The binder covers a patch where a helix lies beside β-strands, with loops around them. The helix offers greasy side chains and an acidic one, the strands add a polar stretch and some greasy spots, and a nearby loop carries a positive charge. The target is a single-stranded DNA-binding protein from Morganellaceae, and the binder is a nanobody. Every structure and every verdict on binding here was computed, and none was measured.

Target sequence: MNKLEMRKAKSIRITTSGTVIKAPERVKTATGKVMATMTIQAESDKRSPYPLKMVAFDINALELMTCQKGNKVTATGRYEWFNGYQLTGAQIVAG

Starting design: QVQLVETGGGLVQAGGSLRLSCAASGNLSRFGTLGWYRQAPGKQRELVAAINSAGYRAYADSVQGRFTISRDNAKNAVYLQMNSLTPEDTAVYFCNAKEKFVSRSSPRKSYWGQGTQVTVSS

Predicted complex (target, then binder):
């Protein structure tokens, strides 16, 4: 598998937990769809906790907007690399 | 614990309107997100509308422009105004409330009502 195929193969859905280290921000979209981002210090059994940016839309964005720095959350989404680790299509799940 | 009770469902002709109400047994200020979901027979429960503590609203594409979610903190109630109804809106409608996140607190609790039937005849 070449490097491009490896990168596609690593775009998977994960569930992870972490503490909010950058507060949620609403992001304007061209369509008017509600979008929000925030960053957690994600826990991992394979490495030290690391920054993970969460990107969410619609009701999931509304959920992100209710978080504060220091909150511990568990979330699911697509794990991707875009100049840093991201959880796209992020959905907070109750603990 | 919090109880949610939906009212306002019923039978209505296509093109008609209904207003659903969700009465909460507690203060709405404790909730981060309030919402309406619906489930038609044989289908999965789907989001219809949500409002968060900051006042942002989100709607399913199929109801955008026809439905409006609102809340009245003084009455501890959440509303769904449904206009221009079609038979495709026929479902059981559920109220949902999710507690605010508190500092260092996880998990947060989520509450559901028992549902109210909305039937839209052609």

Numbering runs sequentially along each chain, so the binder's numbers do not follow an antibody scheme. In the starting design, the binder's T33 (CDR1) hydrogen-bonded to the target's E63, and Y56 (CDR2) did the same to R26. L47 and A50 rested on I59, N52 bonded to the backbone of L62, and A58 sat against D58 and L62. In CDR3, F101 filled a site formed by T66, C67, N71 and I92, the backbone of V102 bonded to N71, and R108 formed a salt bridge with E63.

## Trial 1: positions 33, 50, 101 and 108

The edits were T to R at position 33, A to I at position 50, F to Q at position 101 and R to K at position 108. The old residues touched E63 (T33 and R108), I59 (A50) and the T66, C67, N71 and I92 site (F101).

Together they were predicted to impair binding by a wide margin, and the working design stayed the starting one. The model could not place this variant reliably, so its new contacts cannot be read. One likely factor is that glutamine is polar and lacks phenylalanine's greasy ring, but four edits moved at once and none can be singled out.

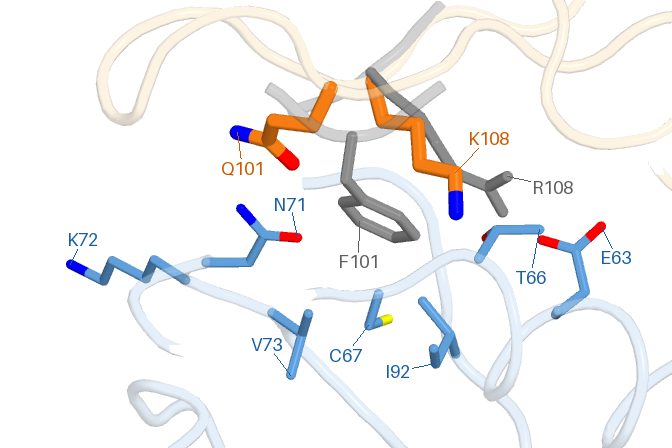
F to Q at position 101 and R to K at position 108, with the old side chains in gray, the new ones in orange and target residues including E63, C67, N71 and I92 in blue; the variant is laid onto the earlier design's pose. Here and below, any dashes link polar atoms that lie close in one sampled model; the discussion ignores those that don't recur across predictions.

## Trial 2: positions 32, 51, 56 and 57

This trial combined G to D at position 32, I to A at position 51, Y to R at position 56 and R to I at position 57. Y56 hydrogen-bonded to R26 and lay against R26, L62 and M65. The other three made only light contact: G32 with T66, I51 with L62, and R57 with V34 and L62.

Predicted affinity fell sharply, and the edits were dropped. No dependable placement came out of the model. Arginine at position 56 would bring a positive charge towards the target's own R26, which may have contributed.

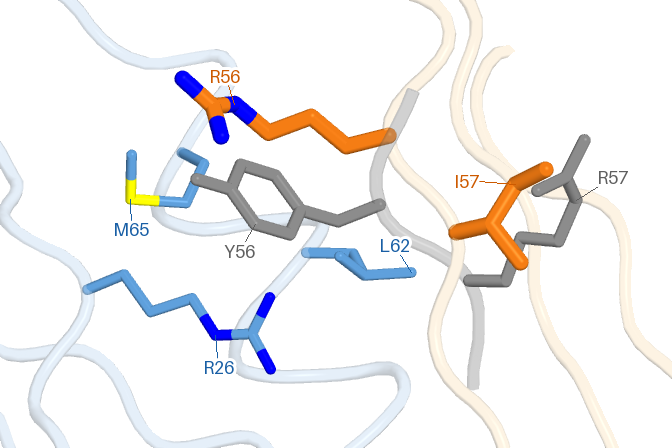
Y to R at position 56 and R to I at position 57, near the target's R26, L62 and M65.

## Trial 3: position 101

A single edit, F to R at position 101, replaced the aromatic ring that lay against T66, C67, N71 and I92.

Predicted affinity was essentially unchanged, and the working design kept its phenylalanine. R101 hydrogen-bonded to T66 and to the backbone of G95, and still touched C67. Elsewhere, R104 gained a backbone bond with K72 while Y56 lost its bond to R26. New polar contacts probably offset the lost greasy ones.

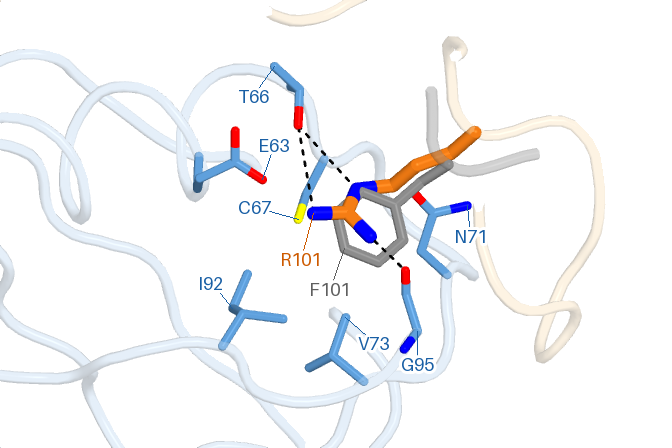
F to R at position 101, with the target's T66, C67, N71, I92 and G95 among the residues drawn.

## Trial 4: positions 33, 56 and 103

The edits were T to N at position 33, Y to N at position 56 and S to E at position 103. T33 bonded to E63, Y56 bonded to R26 and covered L62 and M65, and S103 lightly touched N71.

The combination was predicted to impair binding, and it was not carried forward. N33 moved to L62 and lost its bond to E63. N56 kept the bond to R26 but lost its packing, while E103 made only light contact with G70, N71 and K72. Asparagine is smaller than tyrosine and has no ring, which probably explains the thinner cover at position 56, though the blame cannot be divided.

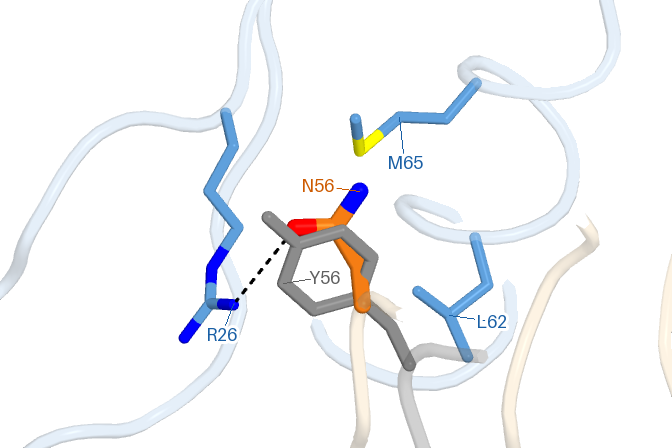
Y to N at position 56, beside the target's R26, L62 and M65.

## Trial 5: position 98

Here K became R at position 98, at the start of CDR3. The lysine had only grazed E63.

This edit left predicted affinity about where it was, and the working design kept K98. R98 formed a salt bridge with E63, as suits opposite charges. However, T33 lost its packing on E63 and Y56 its bond to R26, so the gain may have been cancelled.

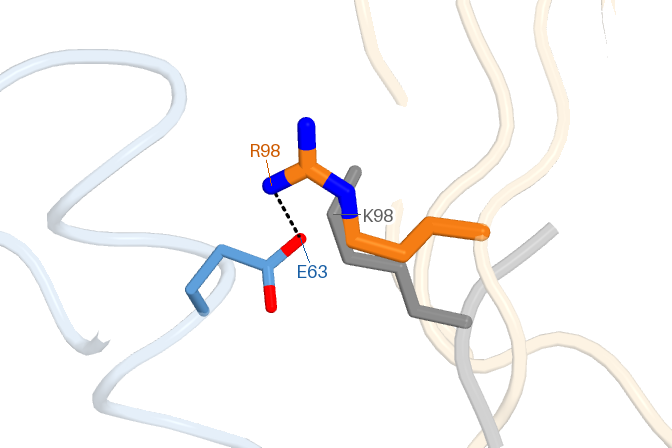
K to R at position 98, facing the target's E63.

## Trial 6: positions 33, 56 and 102

Three edits were made: T to M at position 33, Y to N at position 56 and V to A at position 102. They replaced the threonine bonded to E63, the tyrosine over R26, L62 and M65, and a valine whose backbone bonded to N71.

The set was predicted to impair binding severely, so nothing was kept. With no reliable placement, the contacts leave the cause open. Methionine cannot replace threonine's side-chain hydrogen bond to E63, which may be part of it.

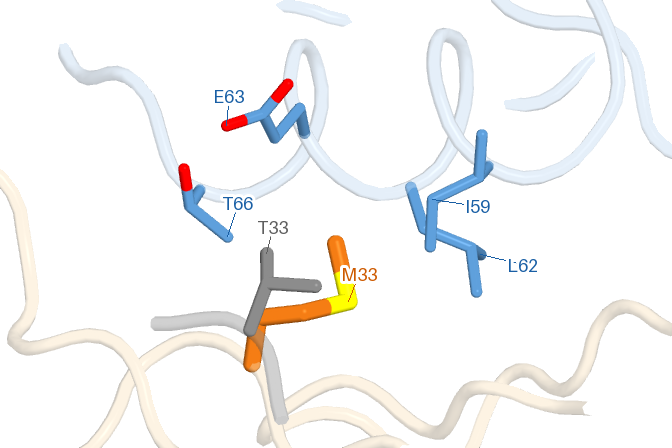
T to M at position 33, near the target's I59, L62, E63 and T66.

## Trial 7: position 58

The one edit was A to V at position 58, in CDR2. The alanine sat against D58 and L62.

This edit was predicted to improve binding, and V58 entered the working design. The valine kept both contacts and added V34 and I59. It is larger than alanine and still nonpolar, so it probably covers this greasy area better. As the only edit, it accounts for the gain.

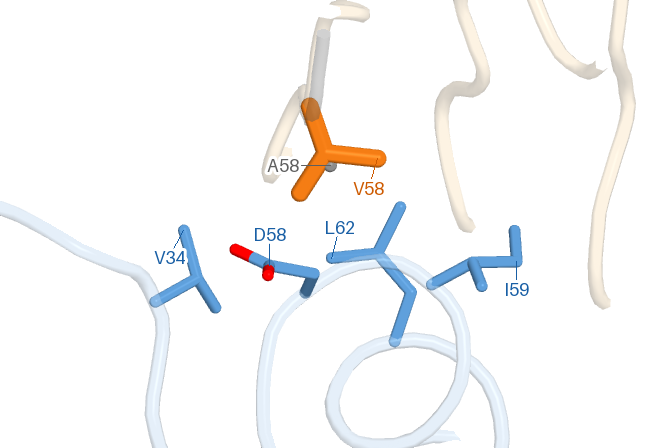
A to V at position 58, with the target's V34, D58, I59 and L62.

## Trial 8: positions 50, 58 and 103

The edits were A to V at position 50, V to R at position 58 and S to Y at position 103. A50 lightly touched I59 and L62, V58 lay against V34, D58, I59 and L62, and S103 brushed G70, N71 and K72.

Predicted affinity dropped by a large amount, and the working design kept all three old residues. The model offered no trustworthy placement. Arginine is long and charged, a doubtful match for the greasy neighbors of position 58, but the other edits may share the blame.

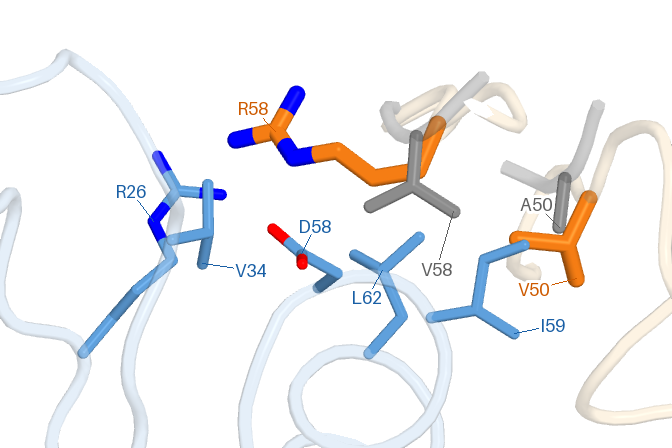
V to R at position 58 and A to V at position 50, with the target's R26, V34, D58, I59 and L62.

## Trial 9: positions 56, 58, 101 and 110

This trial joined Y to N at position 56, V to A at position 58, F to R at position 101 and S to E at position 110. Y56 bonded to R26 and touched M65, V58 covered V34, D58, I59 and L62, and F101 lay against C67, N71, V73 and I92. S110 had no lasting contact.

The outcome was a large predicted loss of affinity, and the working design was unchanged. N56 only grazed L62 and M65, and A58 kept L62 alone. R101 gained a salt bridge with E63 and other polar contacts, while V102 lost its backbone bond to N71 and E110 touched nothing steadily. The smaller side chains at positions 56 and 58 probably left greasy surface less covered, despite the new polar contacts.

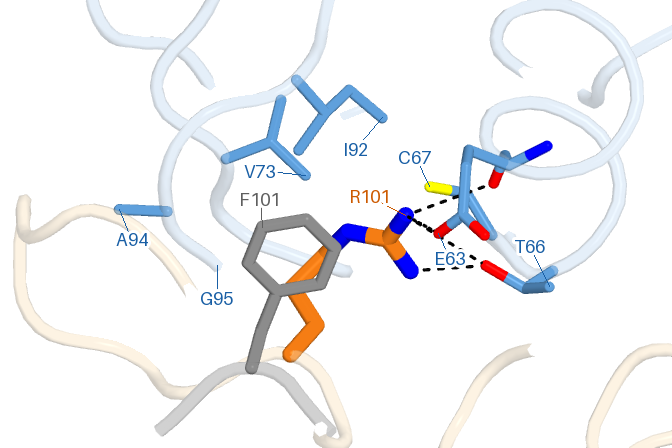
F to R at position 101, with the target's E63, T66, C67, I92 and G95 among those drawn and the old binder laid onto the new pose.

## Trial 10: positions 33, 57, 98 and 101

The edits were T to V at position 33, R to T at position 57, K to R at position 98 and F to T at position 101. T33 bonded to E63, R57 lightly touched V34 and L62, K98 held a salt bridge with E63, and F101 covered C67, N71, V73 and I92.

Together they were predicted to improve binding, and all four were carried forward. V33 lay against I59, L62 and E63, while R98 kept its salt bridge and added I59. T57 touched what R57 had. T101 lost steady contact, and the V102 backbone bond to N71 went too, but A50 gained I59 and R108 gained E63 and A94. A nonpolar valine probably suits I59 and L62, although the gain belongs to the set.

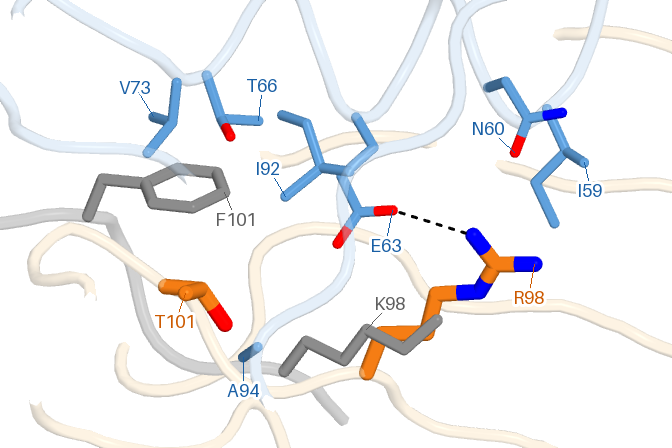
F to T at position 101 and K to R at position 98, with the target's I59, E63, T66 and I92 among the residues drawn.

## Trial 11: positions 51, 57, 101 and 106

Next came I to M at position 51, T to F at position 57, T to W at position 101 and S to I at position 106. I51 lightly touched L62, T57 lightly touched V34 and L62, and T101 and S106 had no steady contact.

The four were predicted to impair binding, and none was kept. W101 reached V73 and I92 and bonded to the backbone of K72, yet contacts at the other three positions hardly changed. The contacts do not explain the loss; crowding by the larger side chains is only a possibility.

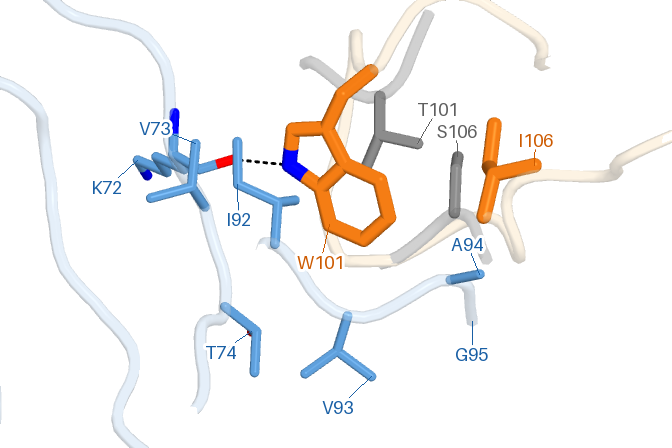
T to W at position 101 and S to I at position 106, near the target's K72, V73, I92 and G95.

## Trial 12: positions 53, 98, 102 and 107

The edits were S to A at position 53, R to Q at position 98, V to L at position 102 and P to V at position 107. S53 brushed T66, R98 held its salt bridge with E63 and lay on I59, V102 touched N71, and P107 touched G95.

Binding was predicted to be much weaker, and the working design stood. The binder shifted on the target. Q98 only grazed I59, L102 grazed A94, and positions 53 and 107 lost contact. N52 also lost its bond to the backbone of L62. Glutamine has no charge to pair with E63, a likely contributor among several.

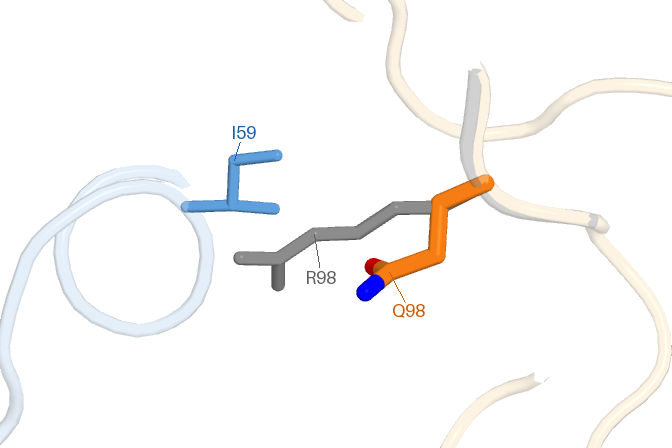
R to Q at position 98, beside the target's I59, with the old binder laid onto the new pose.

## Trial 13: positions 32, 56, 57 and 101

This set was G to L at position 32, Y to L at position 56, T to N at position 57 and T to L at position 101. G32 grazed T66, Y56 lay against R26 and M65, T57 grazed V34 and L62, and T101 touched nothing steadily.

Predicted affinity fell heavily, and the working design kept its residues. The variant could not be placed with confidence. Leucine lacks tyrosine's ring and hydroxyl, which may matter beside R26, but the edits cannot be separated.

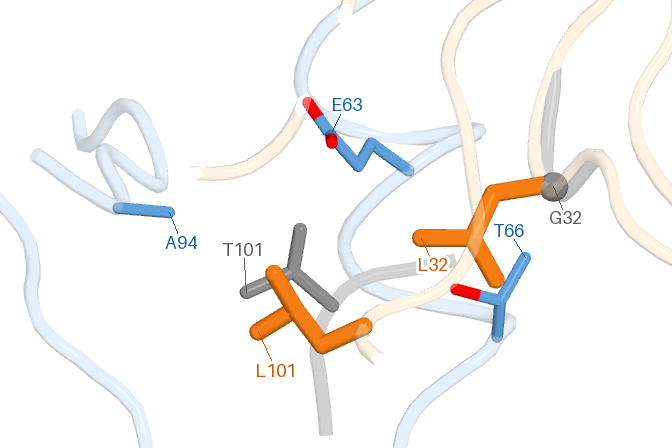
T to L at position 101 and G to L at position 32, with the target's E63, T66 and A94; the variant is laid onto the earlier design's pose.

## Trial 14: positions 100, 101 and 104

Three CDR3 edits were made: K to R at position 100, T to I at position 101 and R to T at position 104. K100 and T101 had no steady contact, and R104 only grazed K72.

The set was predicted to improve binding, and all three edits joined the working design. I101 settled against C67, N71, I92 and G95, and R100 grazed G95. The backbones of V102 and T104 bonded with that of G95, while S103 packed on K72 and its side chain bonded to the K72 backbone. Isoleucine's greasy side chain probably suits the area around C67 and I92, but the credit is shared.

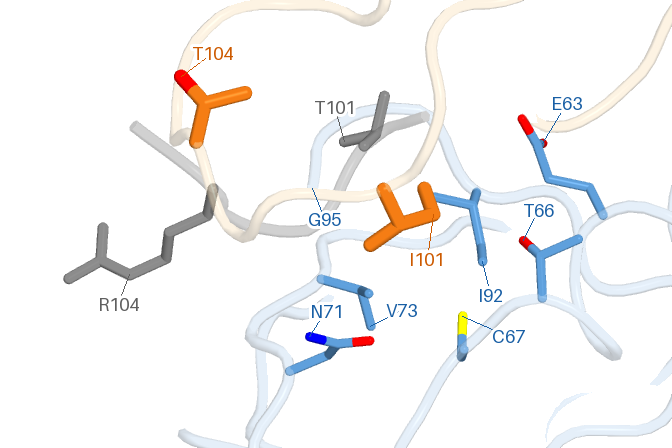
T to I at position 101 and R to T at position 104, with the target's C67, N71, I92 and G95 among those drawn.

## Trial 15: position 53

S was changed to T at position 53, in CDR2, where the serine lightly touched T66.

No real change in affinity was predicted, and S53 stayed. The threonine made the same light contact. The two side chains are similar small alcohols, which fits the result.

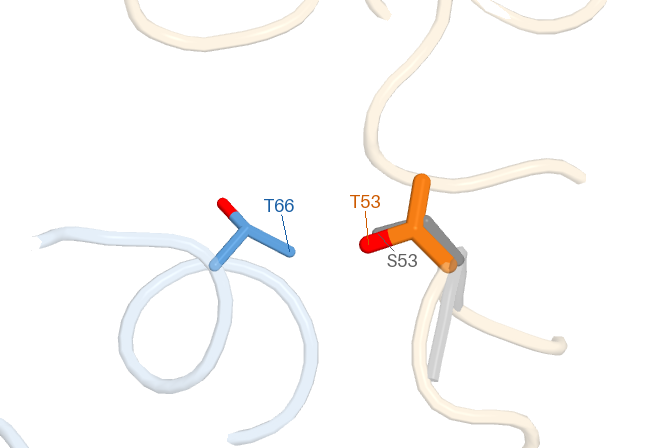
S to T at position 53, next to the target's T66.

## Trial 16: positions 52, 103 and 104

The edits were N to A at position 52, S to L at position 103 and T to N at position 104. N52 bonded to the backbone of L62 and packed on L62 and T66. S103 bonded to the K72 backbone through its side chain and to G95 through its own backbone, and T104 also had a backbone bond with G95.

Binding was predicted to suffer badly, and the edits were discarded. A52 kept only L62, L103 had a backbone bond with K72 instead, and N104 merely grazed K72 and G95. Alanine and leucine cannot make the side-chain hydrogen bonds that N52 and S103 made, a probable part of the loss.

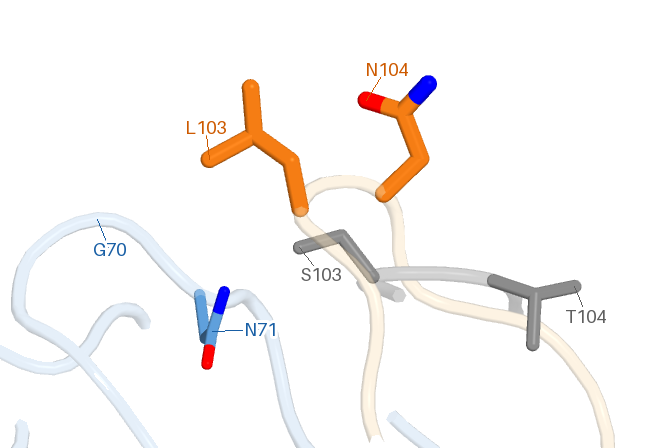
S to L at position 103 and T to N at position 104, near the target's G70 and N71, with the old binder laid onto the new pose.

## Trial 17: positions 32, 56 and 103

This trial brought G to L at position 32, Y to F at position 56 and S to Y at position 103. G32 grazed T66, Y56 packed on R26 and M65, and S103 held its bonds to K72 and G95.

A large fall in affinity was predicted, and the working design was left alone. L32 packed on T66 and F56 kept the contacts of Y56, but Y103 lost steady contact and I101 came away from C67, N71 and I92. Tyrosine is much bulkier than serine and may have disturbed the loop, though L32 could also be involved.

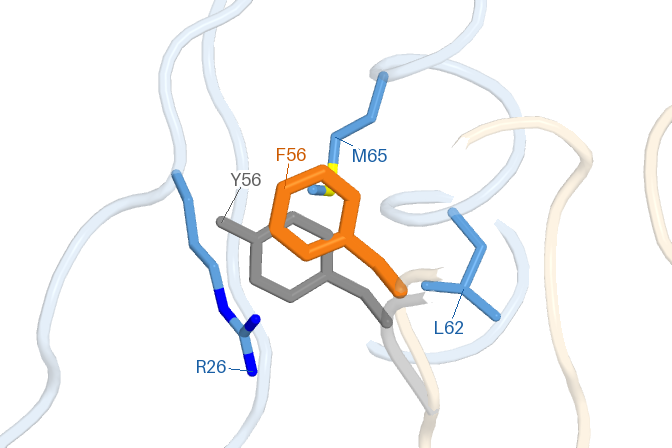
Y to F at position 56, over the target's R26, L62 and M65.

## The final design

The best design overall was the one carried forward from trial 14. It differs from the start by V33, T57, V58, R98, R100, I101 and T104, and its predicted affinity is far higher.

Final design: QVQLVETGGGLVQAGGSLRLSCAASGNLSRFGVLGWYRQAPGKQRELVAAINSAGYTVYADSVQGRFTISRDNAKNAVYLQMNSLTPEDTAVYFCNARERIVSTSSPRKSYWGQGTQVTVSS

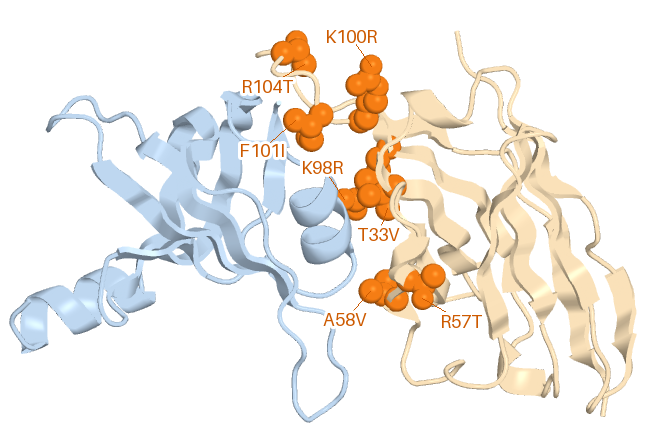
The whole final complex, with the target in pale blue, the binder in pale orange and the side chains that differ from the start as orange spheres.

## What this target wants from a binder

Against the helix, the predictions favor compact, nonpolar side chains. Valine at position 58 is the clearest case, since it helped on its own. Valine at position 33, over I59 and L62, arrived in a set that helped, while arginine, asparagine and methionine there came in sets that did not.

E63 favors positive charge. R98 and R108 both pair with it in the final design, but K to R at position 98 made no difference alone. N52 appears worth keeping for its bond to the L62 backbone, and Y56 for its cover of R26 and M65. Every replacement at position 56 came in a losing set, so its own weight is unproven.

In CDR3, isoleucine at position 101 fits the site around C67, N71 and I92, though that position depends on its surroundings: threonine also came in a winning set, and arginine alone was neutral. Serine at position 103 should stay small and polar, because glutamate, tyrosine and leucine all appeared in losing sets. Threonine at position 104 goes with backbone bonding to G95.

The predictions advise against a positive charge at position 56 or 58, bulk at position 103, and side chains larger than glycine at position 32, with the caution that each was tested only alongside other edits.